# Fitting a minibinder to a cyanobacterial cAMP phosphodiesterase

This site on a cAMP phosphodiesterase from Synechococcales poses a mixed chemical problem. Its helices present aromatic and aliphatic side chains among polar and charged ones, so a binder has to cover greasy surface without stranding groups that need water or a partner.

The target sequence, possibly one domain of the enzyme: MVPVVMARDATDSKSASNDDIFLYSGIGSSYVCNARAAGIEFPKAVGIAAATYVQVLNGRHGGQVASAGNEKLSNEQLFAGAEFQVITGALQYCPKDVPTDVKSRVEEAIKRTKQKASE

The starting design, a 70-residue, three-helix minibinder: SDEDAEMIIFQLAGDFMRLVEKGEDPEVAIKKTVKNFMDLLGEDDEELAEYLERKLRKVLRRMRRRRRRQ

Backbone model:
């Protein structure tokens, strides 16, 4: 039997603290606002910010976040969370630069959460 | 569906936990976190607010269990 050599990163990594998350989401949102001021389309700006955020979470923190109970999150979960945080930060910091269709997607997420709340 | 609710709760949990870690009273932090989110999005649905507060109270209970074991 040949042993499987697994990457050691998950066992050696520290979970992202809530201060780390605050910093990374703030950097991502600031990037988006600056990118929008420079004429970059919102989807591209958010995509770059969220991808960068996820790379930091995976590279420095093994995909683990303290707010998620230090459980390792999938890349899909990390990206969705990062994207949402960056978008909501942009709504707060540079609301004029957030397209109407993006606001509609956030509203749809709210609607689905309202349905969940009523169950 | 459930993914949308989880995404929202994930963000609010992080914001909430950070406030508590900075010394804010947990019940105040829950109300502040939910109110800020609802205000940002122009939402005033009381049922939604109560739901999100319940979810953050679960986060608080988890935090208190971890502190007692440390």
């Amino acid at each position: 039997m040949v042993p499987v050599v697994m990457a050691r990163d998950a066992t050696d990594s520290k979970s992202a603290s809530n201060d780390d998350i605050f910093l990374y989401s703030g950097i991502g949102s600031s990037y988006v606002c600056n990118a929008r001021a420079a004429g970059i389309e919102f989807p591209k700006a958010v995509g770059i910010a969220a991808a960068t955020y996820v790379q930091v979470l995976n590279g420095r923190h093994g995909g683990q976040v303290a707010s998620a109970g230090n459980e390792k999150l999938s890349n899909e979960q990390l990206f969705a969370g990062a994207e949402f945080q960056v978008i909501t930060g942009a709504l707060q910091y540079c609301p004029k630069d957030v397209p109407t269709d993006v606001k509609s997607r956030v509203e749809e997420a709210i609607k689905r959460t309202k349905q969940k709340a009523s169950e | 569906s459930d993914e949308d609710a989880e995404m929202i709760i994930f963000q609010l949990a992080g914001d909430f936990m950070r406030l508590v870690e900075k010394g804010e009273d947990p019940e105040v932090a829950i109300k502040k976190t939910v109110k800020n989110f609802m205000d940002l999005l122009g939402e005033d649905d009381e049922e939604l607010a109560e739901y999100l507060e319940r979810k953050l109270r679960k986060v608080l209970r988890r935090m208190r269990r971890r502190r007692r074991r440390q």

All structures and outcomes here are computed, with no experimental confirmation. Every substitution is in the binder, and each mutant is built on and compared with the incumbent, the best design so far.

## The central patch and its rim

Leucine 40 to phenylalanine with glutamate 43 to aspartate is predicted to be about indistinguishable from the incumbent, so the starting design stays. The ring still rests on the target's Leu91 and Gln92 but leaves Thr88. The shorter acid keeps its salt bridge to target Lys114 while losing Ile110. These small losses appear tolerable.

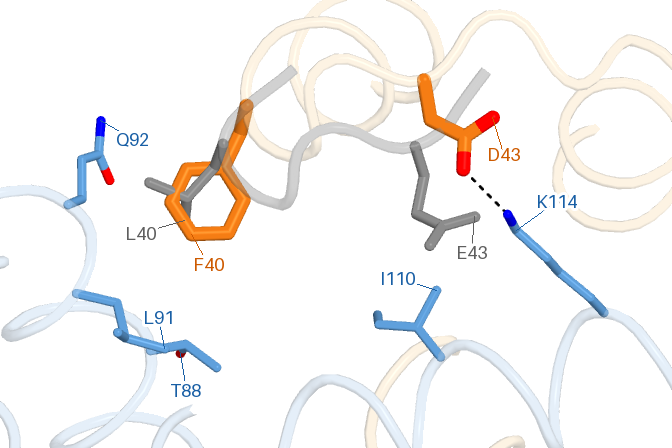
Leucine 40 to phenylalanine and glutamate 43 to aspartate near target Leu91, Gln92 and Lys114, with old side chains gray, new ones orange and target residues blue. Each close-up shows one of several predicted models, with close polar atoms joined by dashes; the text goes by what most predictions agree on, which may be fewer bonds.

The next mutant models arginine 18 to lysine with leucine 40 to tyrosine, and it appears to impair binding severely. In the incumbent, binder Arg18 lies against the target's Asn18 and Phe22 and pairs with Asp19, while binder Leu40 covers Thr88, Leu91 and Gln92. The mutant cannot be placed reliably on the target, so its contacts offer no explanation.

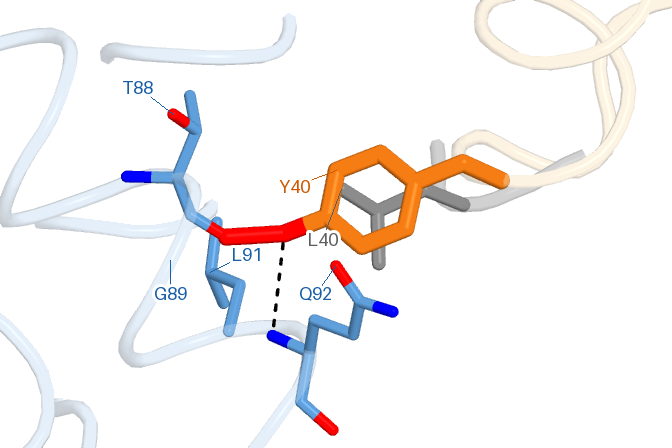
Leucine 40 to tyrosine, beside target Thr88, Leu91 and Gln92.

Methionine 7 to tyrosine with leucine 48 to asparagine renders the binder far less potent in the prediction. Met7 sits on the target's Ala80 and Phe84, and Leu48, in helix 3, on its Thr113 and Lys114. No trustworthy complex emerges afterward. Crowding by the ring and loss of leucine's nonpolar surface are both plausible causes.

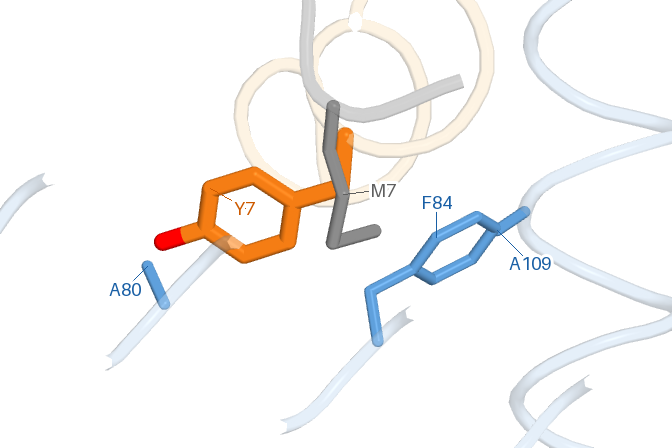
Methionine 7 to tyrosine, beside target Ala80, Phe84 and Ala109.

With alanine 5 to valine and methionine 7 to leucine, the binder is predicted to grip far better, and this mutant becomes the incumbent. Alanine touches only the target's Thr113, whereas valine also reaches Arg112 and Lys116. Leucine keeps methionine's partners, Ala80 and Phe84. Nearby, binder Asp4 shifts its salt bridge from target Arg112 to Arg105, and binder Asp2 picks up Arg112. Valine may fill spare room and leucine may cost less flexibility on binding, but neither is tested alone.

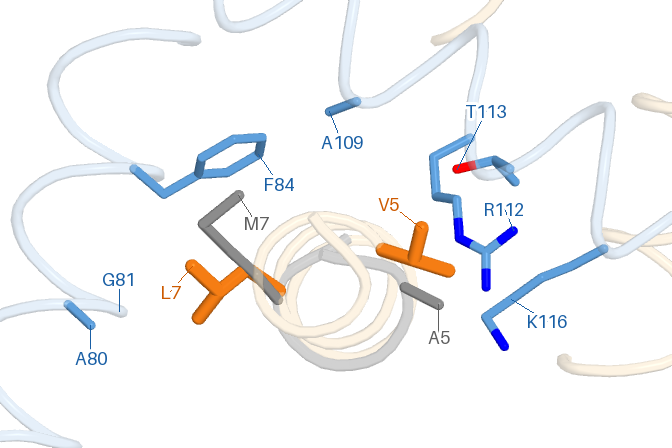
Alanine 5 to valine and methionine 7 to leucine, with target Ala80, Phe84, Arg112, Thr113 and Lys116.

## The polar end of helix 1 and the supporting helices

If glutamate 21 to leucine and phenylalanine 37 to leucine are engineered in, the target is expected to find a much looser partner. Glu21 hydrogen-bonds to the target's Asn18, which leucine only grazes. In helix 2, the smaller residue 37 loses its hold on target Ile110. Either loss could matter, and the pair is dropped.

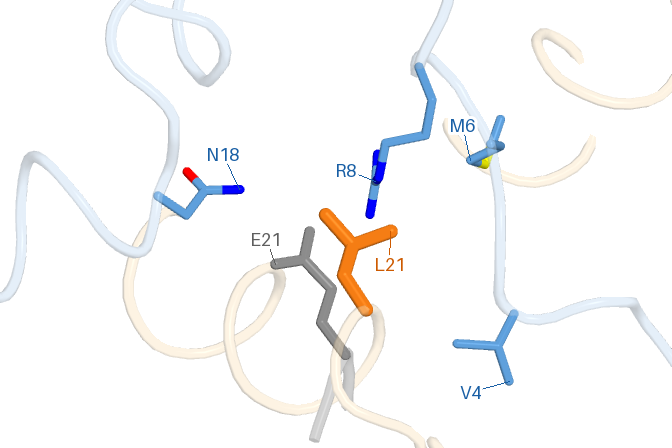
Glutamate 21 to leucine, near target Met6, Arg8 and Asn18.

For leucine 52 to glutamine, the computed verdict is strongly unfavorable. Leu52 only brushes the target's Thr113, yet the mutant has no dependable bound arrangement. Direct contacts do not explain this; the leucine may instead help hold helix 3 within the binder's fold.

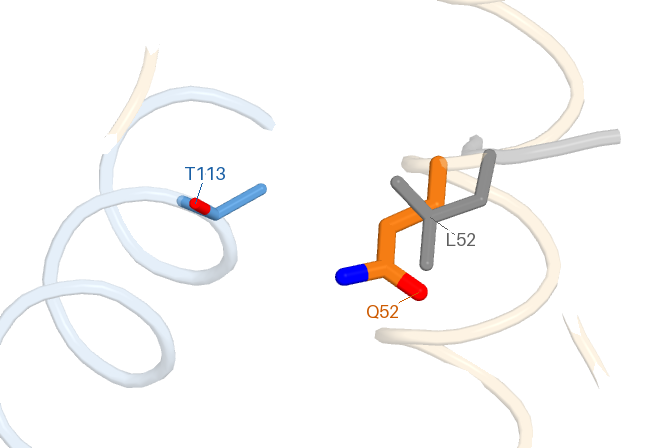
Leucine 52 to glutamine, near target Thr113.

Arginine 18 to glutamine with leucine 40 to phenylalanine is flagged in the prediction as probably looser than the incumbent. Glutamine stays on the target's Phe22 but leaves Asn18 and offers Asp19 a hydrogen bond in place of a salt bridge. Binder Lys22 also loses its bridge to Asp19, and residue 40 keeps target Gln92 but loses Leu91. Weaker charge pairing is a reasonable suspect, though it is not isolated.

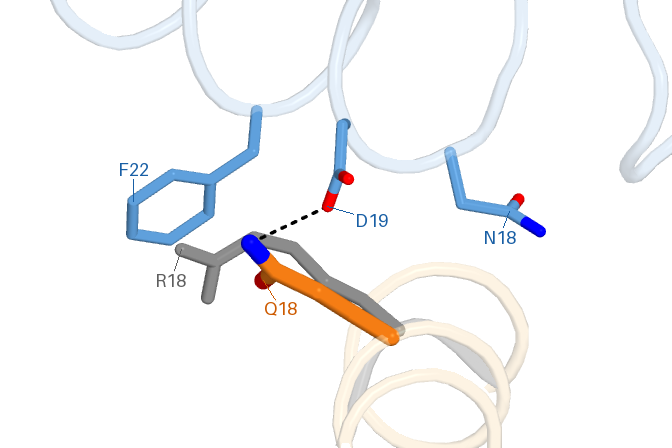
Arginine 18 to glutamine, facing target Asn18, Asp19 and Phe22.

Modeled next is arginine 18 to isoleucine with arginine 66 to glutamine, which appears to weaken binding greatly. Isoleucine preserves the packing against the target's Asn18 and Phe22 but cannot pair with Asp19. Binder residue 66 gives up only a glancing approach to target Ala66, Gly69 and Asn70. This suggests that packing alone is insufficient at position 18, although the second substitution may contribute.

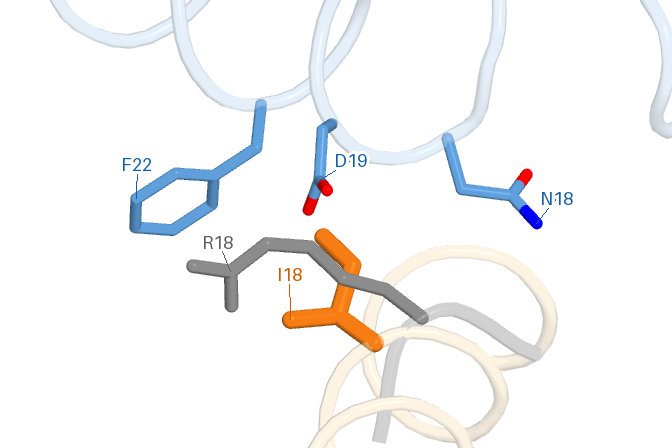
Arginine 18 to isoleucine, facing target Asn18, Asp19 and Phe22.

## Helix 2 and the adjoining loop

Leucine 40 to phenylalanine with glutamate 47 to lysine makes the binder more potent in the prediction, and both are carried forward. Phenylalanine meets the same target residues as leucine, Leu91 and Gln92. Lysine only skims the target's Ala117 and Ser118, losing glutamate's hydrogen bond to the latter, while binder Asp4 gains contact with target Phe84. These contacts do not clearly account for the gain, and the credit belongs to the pair.

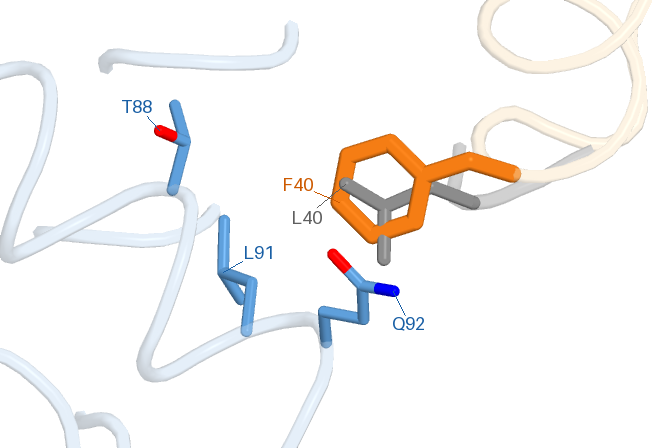
Leucine 40 to phenylalanine, beside target Thr88, Leu91 and Gln92.

With leucine 41 to alanine, the modeled grip improves, giving a new incumbent. Alanine still touches the target's Ile110. Binder Phe40 now extends to target Thr88 and Val106, and binder Ile8 regains Ile110. The smaller residue seems to let its neighbors settle in, apparently outweighing binder Phe37's lost contact with Ile110 and Asp2's lost bridge to target Arg112.

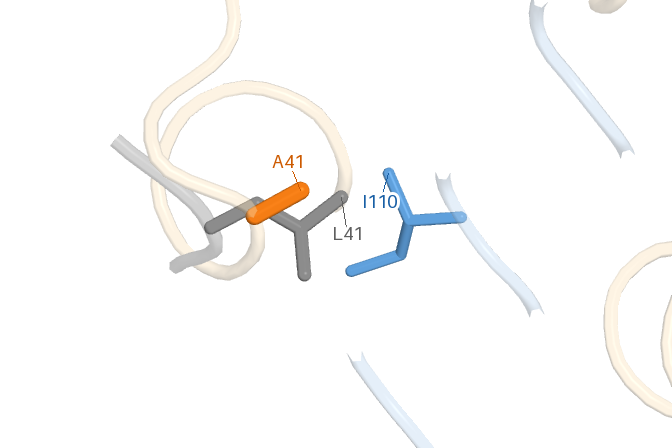
Leucine 41 to alanine, against target Ile110.

If glutamine 11 to arginine and glutamate 43 to arginine are introduced, the predicted result is a looser partner. Arg11 reproduces glutamine's contact with the target's Gln85 and its hydrogen bond to Thr88. In the loop, Arg43 stays on target Ile110 but puts a positive charge beside Lys114, where glutamate forms a salt bridge. That repulsion is the likelier culprit, even though binder Asp45 takes up a bridge to the same lysine.

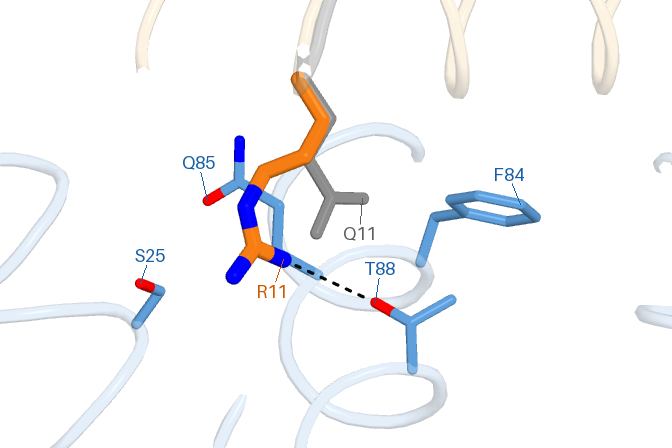
Glutamine 11 to arginine, among target Phe84, Gln85 and Thr88.

For lysine 22 to arginine with alanine 41 to histidine, the computed verdict is neutral, and the incumbent stays. Arginine preserves the salt bridge to the target's Asp19, as expected when the charge is conserved. Histidine still meets target Ile110, while binder Phe40 withdraws from Thr88 and Val106 at no evident net cost.

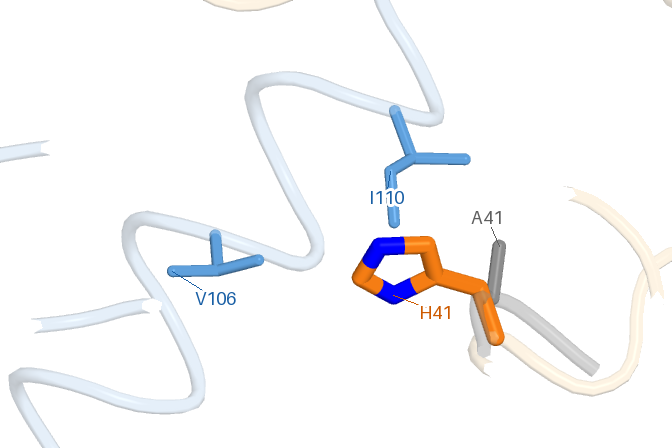
Alanine 41 to histidine, near target Val106 and Ile110.

## Along the binding face of helix 1

Isoleucine 8 to methionine with tyrosine 51 to valine is predicted to bind more loosely than the incumbent. Methionine retains the target's Phe84, Ala109 and Ile110. In helix 3, tyrosine spans target Thr113, Lys116 and Ala117, whereas valine reaches only Ala117. Losing the ring's broad coverage probably hurts, despite some added contacts at the start of helix 1.

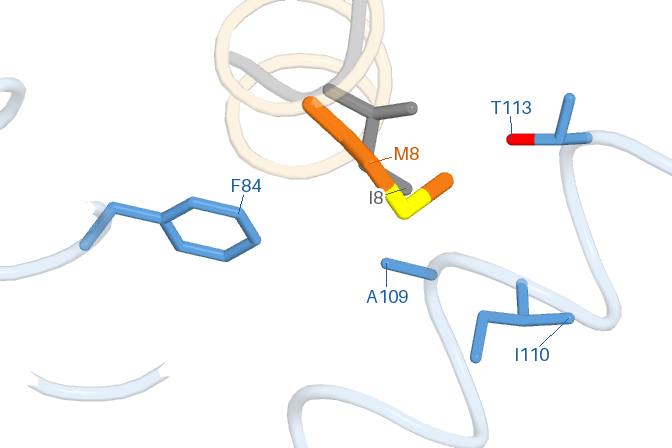
Isoleucine 8 to methionine, among target Phe84, Ala109 and Ile110.

Aspartate 4 to glutamate with valine 28 to glutamate appears, as modeled, to leave binding unaffected, and neither is kept. The longer acid at position 4 still pairs with the target's Arg105 and touches Ala109, though it leaves Phe84. Binder position 28 has no consistent contact with the target before or after.

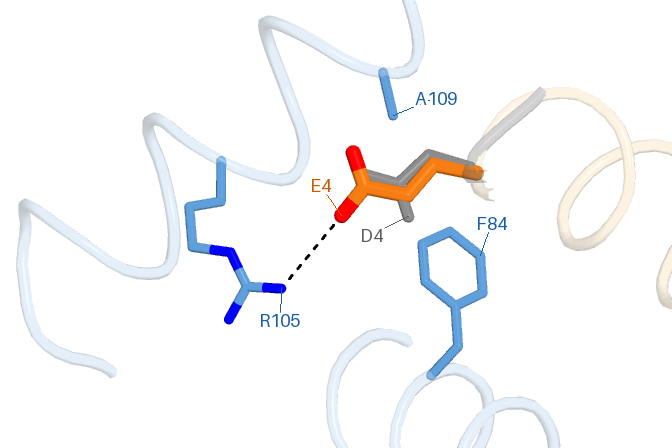
Aspartate 4 to glutamate, with target Phe84, Arg105 and Ala109.

Methionine 17 to glutamate with alanine 41 to histidine leaves predicted potency about level, so the incumbent holds. Glutamate stays against the target's Ser67 and adds a hydrogen bond to its Asn18. Histidine keeps target Ile110, and binder Phe40 again loses Thr88 and Val106. The effects may cancel, or each may simply be small.

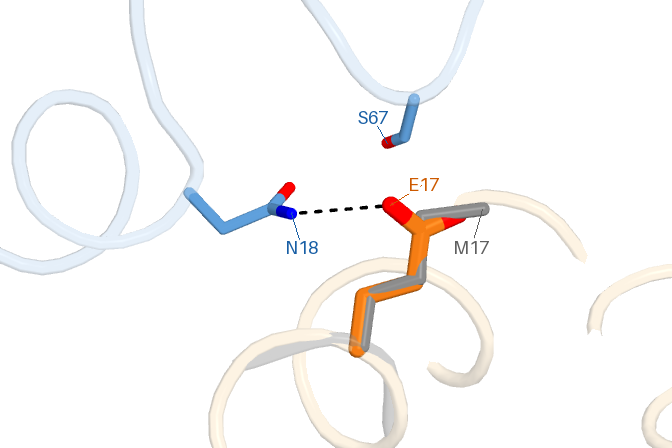
Methionine 17 to glutamate, near target Asn18 and Ser67.

With glutamate 3 to arginine and alanine 41 to histidine, the binder is expected to grip about the same, and the pair is set aside. Position 3, previously without a regular partner, forms a salt bridge to the target's Glu76, while the contacts of binder residues 40 and 41 change as before. A bridge at the rim may be worth little because water competes for both charges.

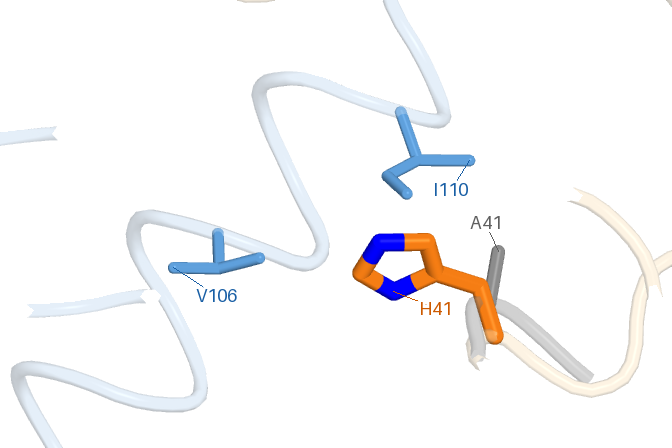
Alanine 41 to histidine, beside target Val106 and Ile110.

If leucine 7 to phenylalanine and isoleucine 8 to lysine are built in, the target is predicted to find a far looser partner. Both positions disengage, giving up the target's Ala80, Phe84, Ala109 and Ile110. Binder Asp4 also loses its bridge to target Arg105, and binder Gln11 shifts its hydrogen bond from Thr88 to Gln85. Burying lysine's charge in this nonpolar patch would be costly, and the larger ring may fit poorly too.

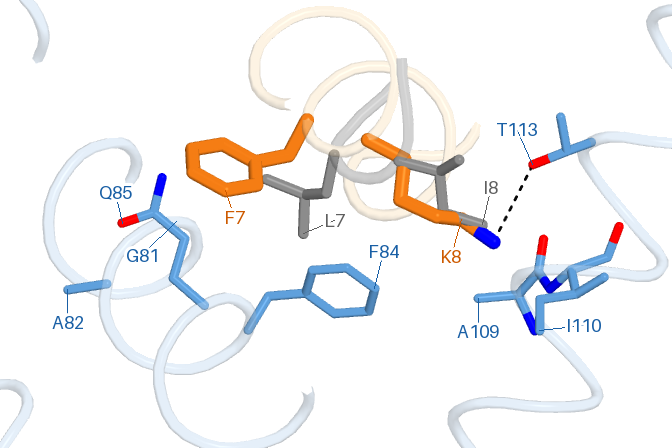
Leucine 7 to phenylalanine and isoleucine 8 to lysine, with target Gly81, Phe84, Ala109 and Ile110.

For leucine 12 to valine with alanine 41 to histidine, the modeled verdict is neutral, leaving the incumbent in place. Neither side chain at position 12 engages the target consistently. Histidine again meets target Ile110 as binder Phe40 loses Thr88 and Val106. Since that loss recurs without a clear penalty, those Phe40 contacts probably cannot be the whole explanation for alanine's advantage over leucine.

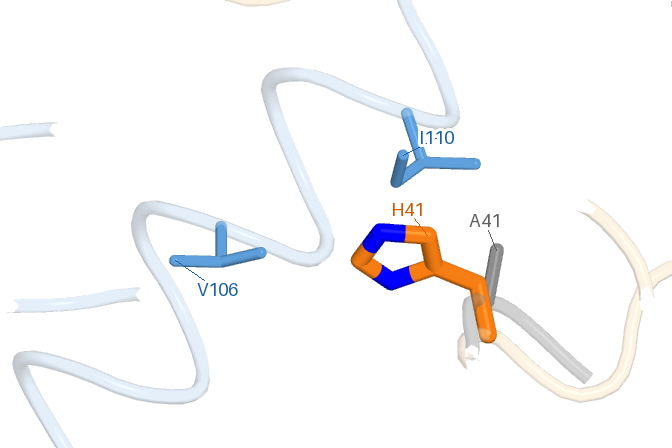
Alanine 41 to histidine, shown with target Val106 and Ile110.

Glutamate 3 to arginine with isoleucine 8 to valine comes out in the prediction as probably indistinguishable from the incumbent, which is retained. This time Arg3 finds no lasting partner. Valine keeps the target's Phe84 but falls short of Ala109 and Ile110, and binder Asp4 loses its bridge to Arg105. Position 8 seems to tolerate a smaller side chain that remains nonpolar.

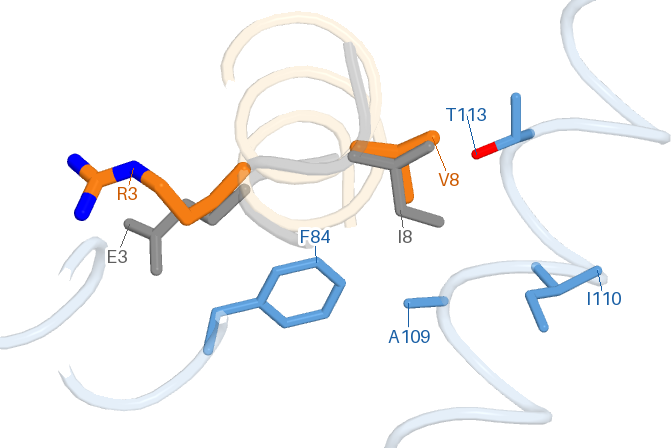
Isoleucine 8 to valine and glutamate 3 to arginine, with target Phe84, Ala109 and Ile110.

## The whole interface

The best design overall carries alanine 5 to valine, methionine 7 to leucine, leucine 40 to phenylalanine, leucine 41 to alanine and glutamate 47 to lysine. It is predicted to bind far better than the start, with a confidently modeled interface.

Its sequence: SDEDVELIIFQLAGDFMRLVEKGEDPEVAIKKTVKNFMDFAGEDDEKLAEYLERKLRKVLRRMRRRRRRQ

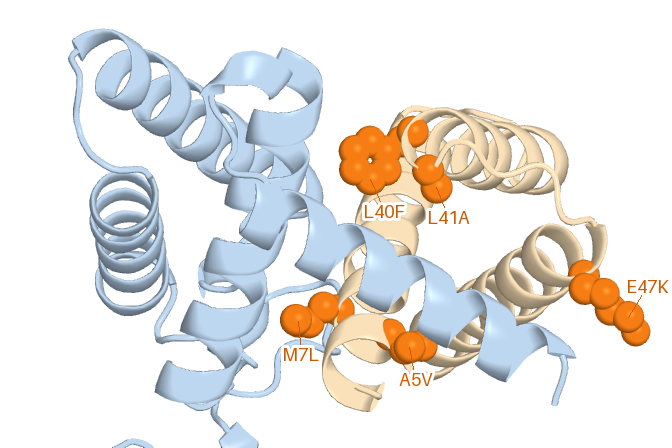
The whole final complex, with the target pale blue, the binder pale orange and side chains that differ from the start as orange spheres.

The predictions favor a center of compact aliphatic side chains, with binder Val5, Leu7 and Ile8 covering the target from Ala80 and Phe84 across to Ile110 and Thr113. Beside them, binder Phe40 lies over target Leu91 and Gln92, and position 41 does better with alanine than leucine, with histidine apparently tolerated. Helix 3 supplies Leu48 and the broad ring of Tyr51, probably supported by Leu52.

Around that center, they favor complementary polar groups. Acids at binder positions 2, 4 and 43 face the target's Lys116, Arg105 and Lys114, while binder Arg18 and a basic residue at 22 face its Asp19. Binder Gln11 and Glu21 hydrogen-bond to target Thr88 and Asn18.

Most of the warnings come from paired substitutions and are therefore tentative. The predictions disfavor aromatic rings at binder position 7, lysine at 8, replacing Arg18 or Glu21, a positive charge at 43, tyrosine at 40, smaller residues at 37 or 51, and polar replacements for Leu48 or Leu52.